Changing a minibinder against a bacterial helicase

The target is a bacterial helicase, or possibly one domain of it.

Target sequence: MNRKIVLDLETQKELSEVGGHQNLHLLKVSVVGIYDYSDGKYKAFEEKEIPQLEEILREASLIIGFNHKRFDFPVLQPYLSLDLGEVPYLDIMEEFVKARAHRIGLDNLARATLGEGKSGSGLEALRLYRIGDMQRLKDYCLDDVRLTKELYEYGIKNKRLYYTSHSLFAMGKETISVSWA

Starting binder sequence: MNLLDLTEEEMKEFMKSIPLALYEIDQEIFPNYSDDELNEVNEAVVEALDVLFAEYLIQKRKRDQ

The two are predicted to dock like this:
């Protein structure tokens, strides 16, 4: 069946602790959050629960995320026997770069498009993991999943996303066109 | 090369190529930067190129007059 998944994850370690982006496979997962279109539910998986997540990912027809092709997939892949490289994906950061030739943050897109932004940072997620506050860590992760899901749905419905430009020649709220389907 | 020989369209394409190239290699050049830090670097580059483009327009108009 057609099973779309929105995915985001948090890590146990910082990039400096593992020698940088070439070693994303060493960061280790603290939590993976998803929104599962097959039943309309948000779900969170701690590191030991990733086998249950893999059963869902084997049925996935599309994995939607933000910068997840370059970050979340390399972090998650060591836990999986399935090859994430063979699963279709839609990466909203990648889509933005195709349209505008520069990076953008999730917070920027969410504020401009949805009227609300992120509730925390990756540094806060690391802190929550280190003190063992797994419930707040899950809540933080699932809030980013919700923002990503809502951006995807906005783009499907309206064929555009908004962002705030700081360019001297394109001041304020700007758009990109998207044709997702 | 003389940037003033570029048309405005050519200059815009040249300037887009720089943040795009940075995106393609940013993890290699800045291996310990977070996504937020990479976004800050990207924004700084775009802002600097905007200054260059503003000056290009001024000097292009003077030379073509």
């Amino acid at each position: 069946m057609n099973r779309k998944i929105v995915l985001d994850l948090e890590t146990q370690k910082e990039l400096s602790e593992v020698g940088g982006h070439q070693n994303l496979h060493l960061l280790k997962v603290s939590v993976v959050g998803i929104y599962d279109y097959s039943d309309g539910k948000y779900k969170a998986f701690e590191e030991k629960e990733i086998p249950q997540l893999e059963e869902i990912l084997r049925e996935a027809s599309l994995i939607i995320g933000f910068n997840h092709k370059r970050f979340d997939f390399p972090v998650l892949q060591p836990y999986l026997s399935l090859d994430l490289g063979e699963v279709p994906y839609l990466d909203i950061m990648e889509e933005f770069v195709k349209a505008r030739a520069h990076r953008i943050g999730l917070d920027n897109l969410a504020r401009a498009t949805l009227g609300e932004g992120k509730s925390g940072s990756g540094l806060e997620a690391l802190r929550l993991y280190r003190i063992g506050d797994m419930q707040r860590l899950k809540d933080y992760c699932l809030d980013d999943v919700r923002l990503t899901k809502e951006l995807y749905e906005y783009g499907i419905k309206n064929k555009r996303l908004y962002y705030t430009s700081h360019s001297l020649f394109a001041m304020g709220k700007e758009t990109i066109s998207v044709s997702w389907a | 090369m003389n940037l003033l020989d570029l048309t405005e369209e050519e200059m815009k394409e040249f300037m887009k190529s720089i943040p795009l190239a940075l995106y393609e290699i940013d993890q290699e050049i800045f291996p310990n930067y977070s996504d937020d830090e990479l976004n800050e670097v990207n924004e700084a580059v775009v802002e600097a190129l905007d200054v260059l483009f503003a000056e290009y327009l001024i000097q292009k108009r003077k030379r073509d007059q």

All structures and binding outcomes here are predictions from modelled complexes, not measurements.

Trial 1. Is binding preserved, improved or reduced following the binder changes Q27P, D50E and A54V?

Prediction: Greatly reduced, so the starting design remains the running best. Originally, Q27 in helix 1 rests against target H21 and R70. In helix 2, D50 hydrogen-bonds to target S167 and the L168 backbone, while A54 meets target F169. The variant cannot be placed reliably. Proline may disrupt the helix, but its effect is not isolated.

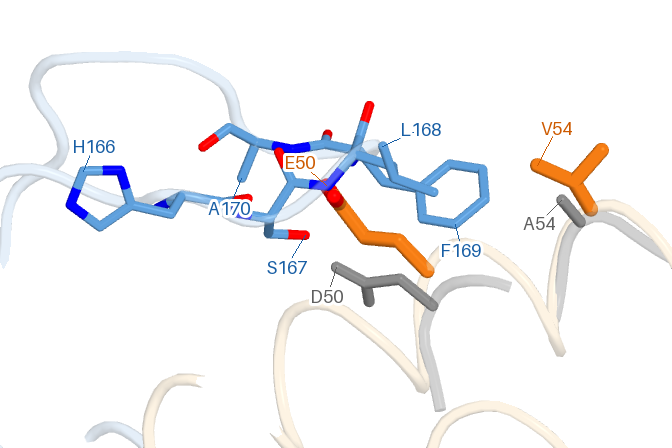
D50E and A54V overlaid on the earlier pose near target S167, L168 and F169, with old side chains gray, new ones orange and target residues blue. Dashes in these pictures mark polar contacts in a single prediction; the text counts only contacts that most of the models share.

Trial 2. Does N32F reduce the binder's predicted affinity?

Prediction: No, it raises it, and N32F is carried forward. In the binder's loop, asparagine hydrogen-bonds to the backbone of target G20, whereas phenylalanine lies against target S16, G19 and G20. Glycines leave the backbone exposed, plausibly offering a good surface for a flat ring.

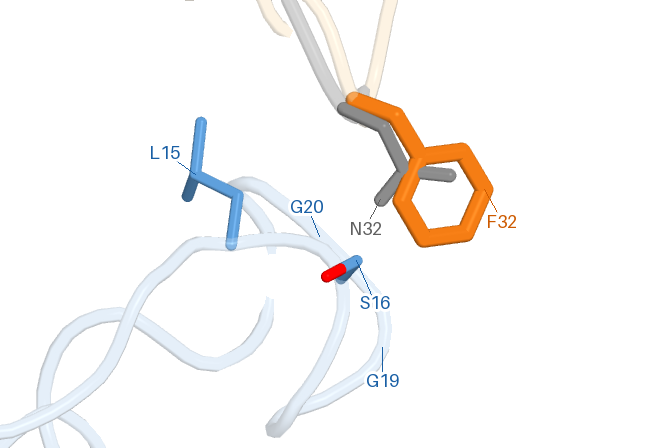
N32F beside target L15, S16, G19 and G20.

Trial 3. Is E24K with F32N neutral as far as binding goes?

Prediction: No, it is detrimental, and neither change is kept. Position 24 in helix 1 makes no lasting target contact with either charge. N32 regains its hydrogen bond to target G20 and touches S16, but gives up the ring's packing against the glycines, which is the likelier cost.

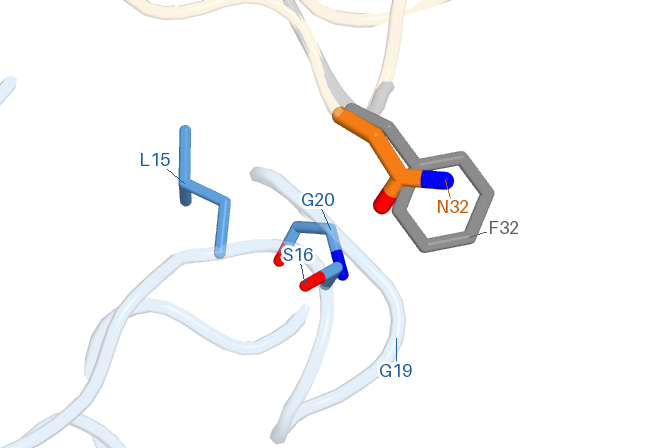
F32N beside target L15, S16, G19 and G20.

Trial 4. Is the V46I variant modelled as a stronger binder?

Prediction: No, it binds about as well, so valine stays. The larger isoleucine in helix 2 keeps contact with target H102 and also reaches S167. Elsewhere, binder Y23 gains target M93 while binder N42 loses target H102, so the gains and loss may offset each other.

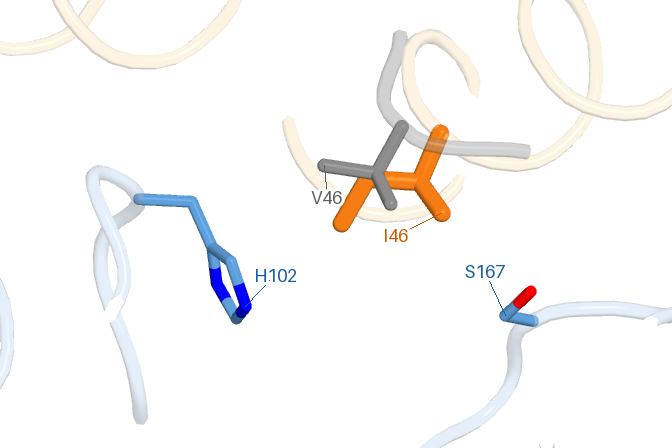
V46I with target H102 and S167.

Trial 5. Do D26A, Q27D and Y33F make a better or a worse binder?

Prediction: A far worse binder, and the running best stands. No dependable pose emerges. Alanine removes the charge that pairs D26 in helix 1 with target R70 and R103, a plausible cause. However, Q27, which lies against target H21 and R70, is also replaced, as is loop residue Y33, which grazes target L15 and H21.

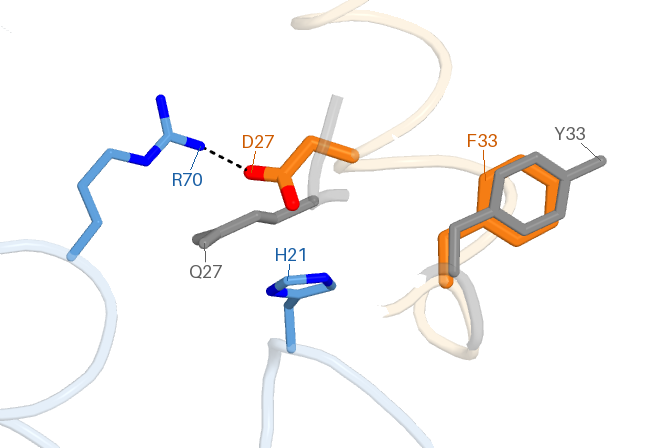
Q27D and Y33F with target H21 and R70.

Trial 6. Would you expect D26E with V46L to destabilise the complex?

Prediction: No, the complex is likely stabilised, and this becomes the running best. E26 keeps the salt bridges to target R70 and R103, and L46 still meets target H102. Binder Y23 gains target M93 but loses a hydrogen bond to R70, while binder D35 and N42 lose target N67 and H102, respectively. Glutamate's reach or leucine's preference for helices may help, though the contacts do not settle this.

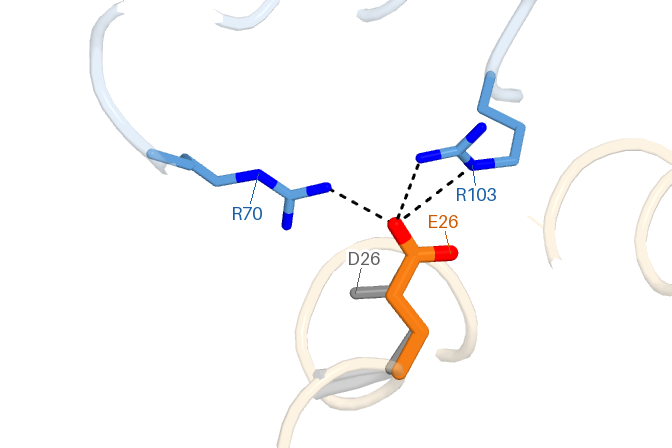
D26E with target R70 and R103.

Trial 7. Is binding preserved, improved or reduced following Q27G, Y33F and A54L?

Prediction: Improved, and all three are carried forward. Glycine gives up most of position 27's contact with target H21, while F33 keeps the loop's backbone hydrogen bond to that histidine. L54, like alanine, meets target F169 and may cover its hydrophobic ring better, but no change can be credited alone.

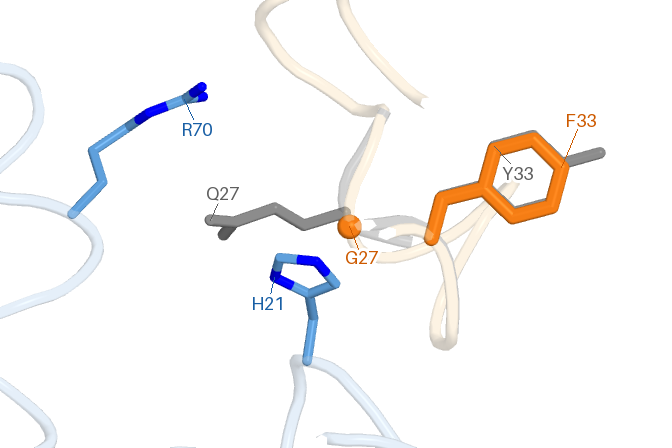
Y33F and Q27G with target H21 and R70.

Trial 8. Does K16Y with G27T reduce the computed affinity?

Prediction: Yes, it reduces it, so both are dropped. In helix 1, K16 sits against target A101, whereas tyrosine only brushes R100 and A101. T27 restores packing with target H21, binder E26 adds packing with target R103, and binder D35 regains its hydrogen bond to target N67. Added contacts evidently do not guarantee a better design.

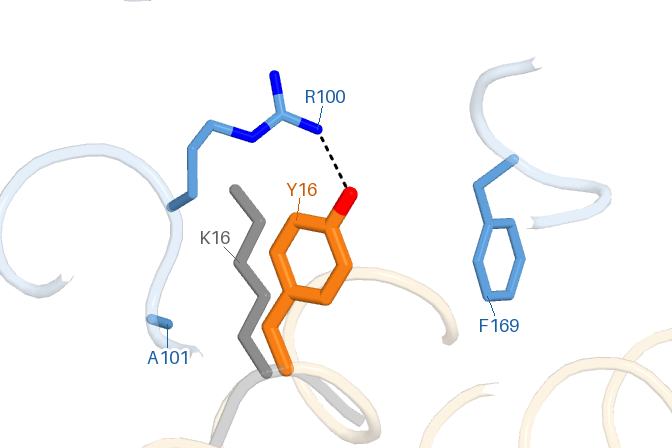
K16Y with target R100, A101 and F169.

Trial 9. Are E26Y, P31M and N39V together neutral for binding?

Prediction: No, they are highly detrimental and are discarded. In the running best, E26 pairs with target R70 and R103, loop residue P31 shares a backbone hydrogen bond with target H21, and N39 in helix 2 hydrogen-bonds to target R103. The variant has no trustworthy placement, perhaps because the arginines lose polar partners or the loop loses proline's rigidity.

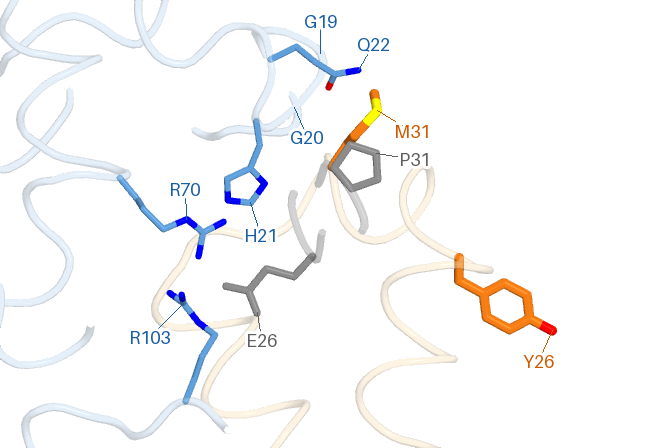
P31M and E26Y with target H21, R70 and R103.

Trial 10. Is the variant with P19N and L38K expected to bind more strongly?

Prediction: No, it is weaker and is not kept. P19 in helix 1 rests on target H102, while asparagine only skims A101 and H102. K38 in helix 2 retains leucine's contact with target R103 but puts a positive charge beside it, suggesting repulsion.

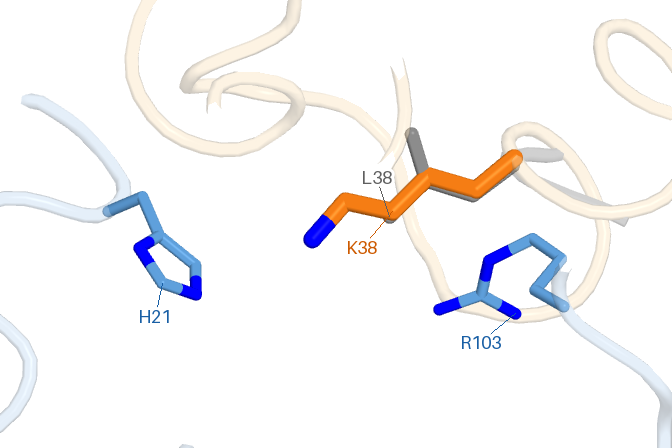
L38K with target H21 and R103.

Trial 11. Does L46H turn this into a better or a worse binder?

Prediction: A worse binder, so leucine stays. Both side chains contact target H102, so contacts alone do not explain the drop. Valine, isoleucine and leucine all serve here, suggesting that an aliphatic side chain suits the site better than a polar ring.

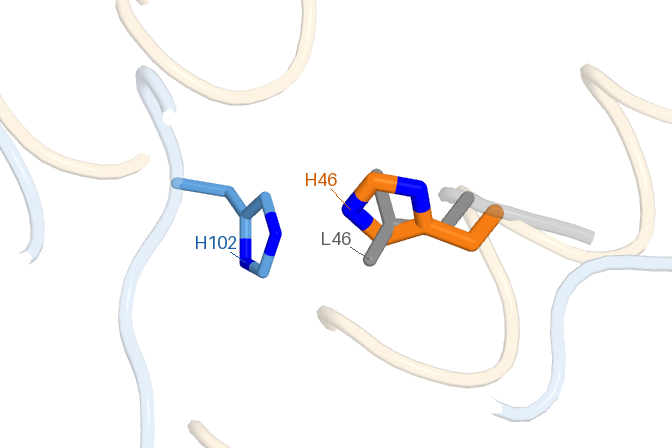
L46H beside target H102.

Trial 12. Would you expect E26D, F32N and N42Q to destabilise the complex?

Prediction: Yes, it is likely destabilised, and the running best holds. D26 retains the salt bridges to target R70 and R103. Q42 in helix 2 keeps its hydrogen bond to the target R103 backbone and adds contact with H102. N32 again trades packing against target G19 and G20 for a hydrogen bond. The missing ring and shorter acid may both contribute.

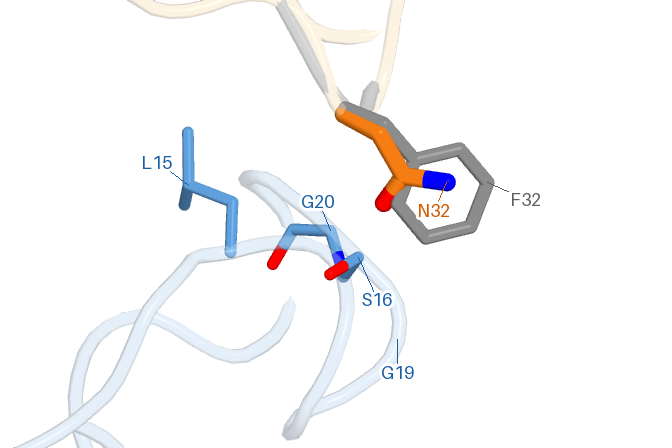
F32N near target S16, G19 and G20.

Trial 13. Is binding preserved, improved or reduced following E26V, D50E and F53G?

Prediction: Sharply reduced, and none is adopted. The binder's placement becomes uncertain. Valine cannot form salt bridges with target R70 and R103, and glycine removes the helix 2 ring that meets target F169. The longer E50 may also misalign the hydrogen bonds to target S167 and L168.

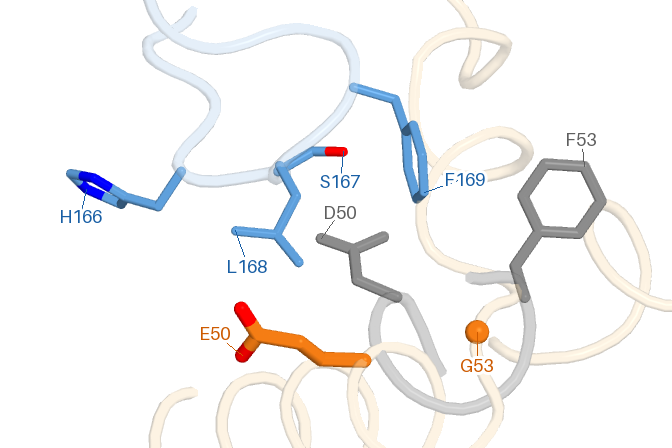
D50E and F53G overlaid on the earlier pose near target S167, L168 and F169.

Trial 14. Does P19N alone reduce the predicted affinity?

Prediction: No, it leaves it about as is, and proline stays. Asparagine here maintains contact with target H102, although binder L20 loses its packing against target A101. This points to L38K as the likely problem in trial 10.

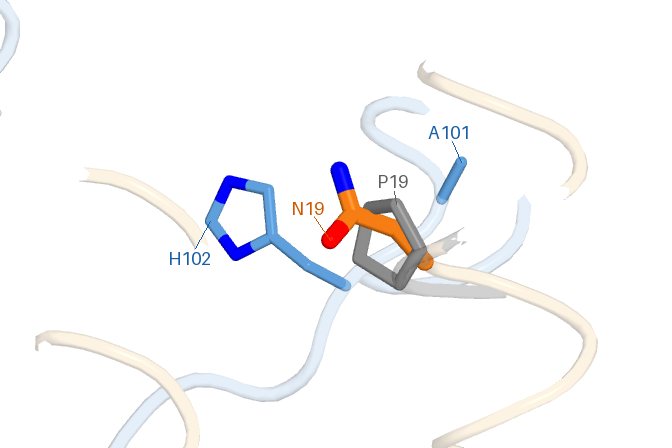
P19N with target A101 and H102.

Trial 15. Is R61K a neutral change as far as binding goes?

Prediction: Yes, essentially neutral, and the running best is unchanged. This helix 2 position keeps its positive charge, and neither side chain engages the target consistently.

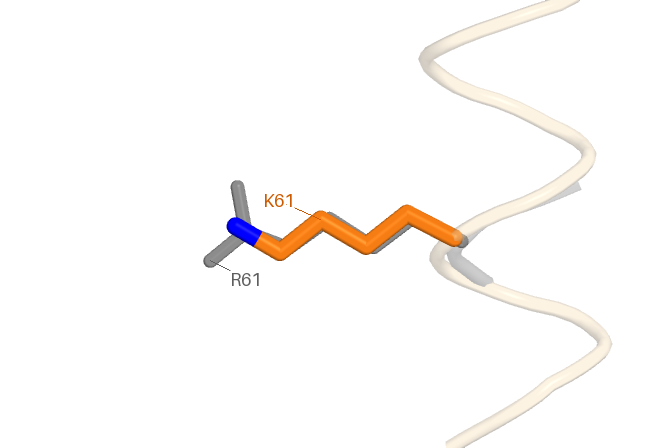
R61K, with no target residue near enough to draw.

Trial 16. Is the E26D variant modelled as a stronger binder?

Prediction: No, it is far weaker, so E26 stays. No reliable pose is found. Aspartate is one methylene shorter and may reach target R70 and R103 less easily. Yet it forms those salt bridges in the starting design and in trial 12, so the size of the penalty seems to depend on the surrounding sequence.

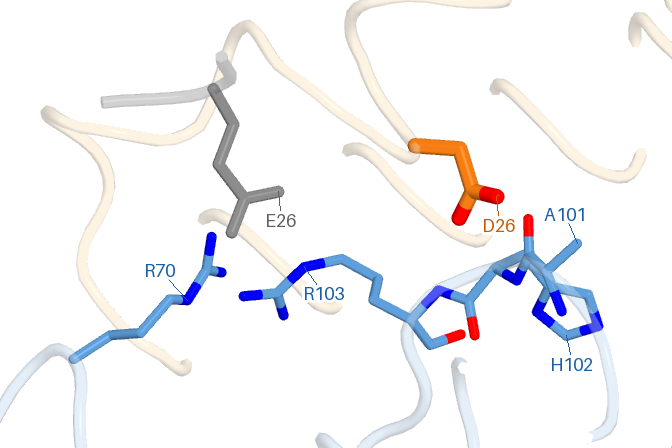
E26D overlaid on the earlier pose near target R70 and R103.

Trial 17. Do K16R, L20Q and S34T make a better or a worse binder?

Prediction: Neither; it stays comparable, and the running best stands. In helix 1, R16 and Q20 preserve contact with target A101, including position 20's backbone hydrogen bond, which needs no particular side chain. In the loop, T34 only grazes target L15, as serine does.

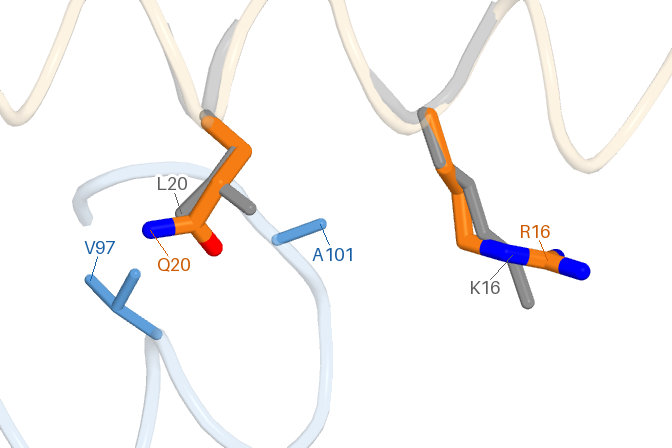
L20Q and K16R with target V97 and A101.

Trial 18. Would you expect E24N with D35A to destabilise the complex?

Prediction: No, stability likely stays about the same, and neither is adopted. Position 24 loses only a glancing contact with target R70. Alanine in helix 2 removes D35's salt bridge to target R103, which may be dispensable because binder E26 also pairs with that arginine.

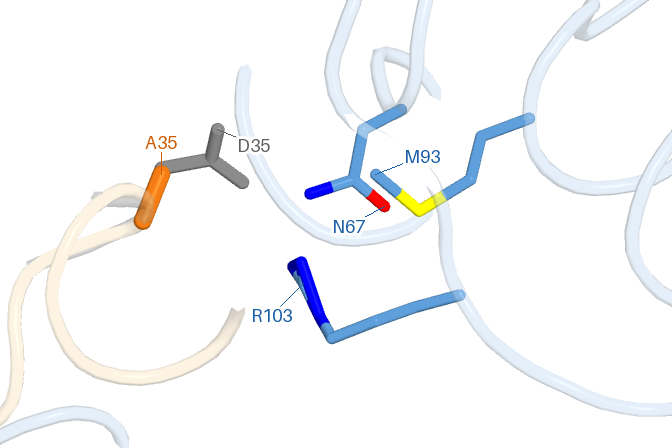
D35A with target N67, M93 and R103.

The overall best is the design from trial 7, carrying D26E, Q27G, N32F, Y33F, V46L and A54L. It is predicted to bind far better than the start, with a confidently modelled interface.

Final binder sequence: MNLLDLTEEEMKEFMKSIPLALYEIEGEIFPFFSDDELNEVNEAVLEALDVLFLEYLIQKRKRDQ

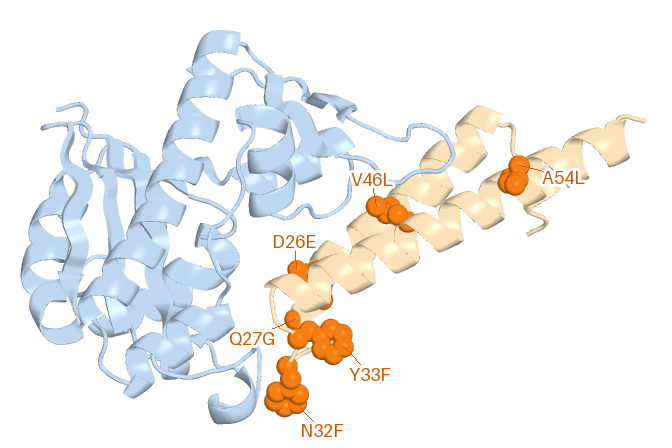
The final complex, with the target pale blue, the binder pale orange and side chains that differ from the start as orange spheres.

The predictions favor an acid at binder position 26, preferably glutamate, facing target R70 and R103. Around it, binder Y23 lays an aromatic ring against those arginines and target M93 and V97, while binder L38, N39 and N42 give target R103 nonpolar packing and neutral hydrogen bonds. In the loop, they favor phenylalanine at 32 against target S16, G19 and G20, flanked by backbone hydrogen bonds to target H21.

Along helix 2, the favored design offers an aliphatic residue at 46 to target H102, aspartate at 50 to target S167 and L168, and hydrophobic residues at 53 and 54 to target F169, although the last three positions are never tested alone. Binder positions 16, 19, 20, 24, 34, 35 and 61 tolerate at least some substitution. The predictions argue against shortening or neutralising E26, removing the ring at 32, placing histidine at 46, or putting a positive charge at 38 beside target R103.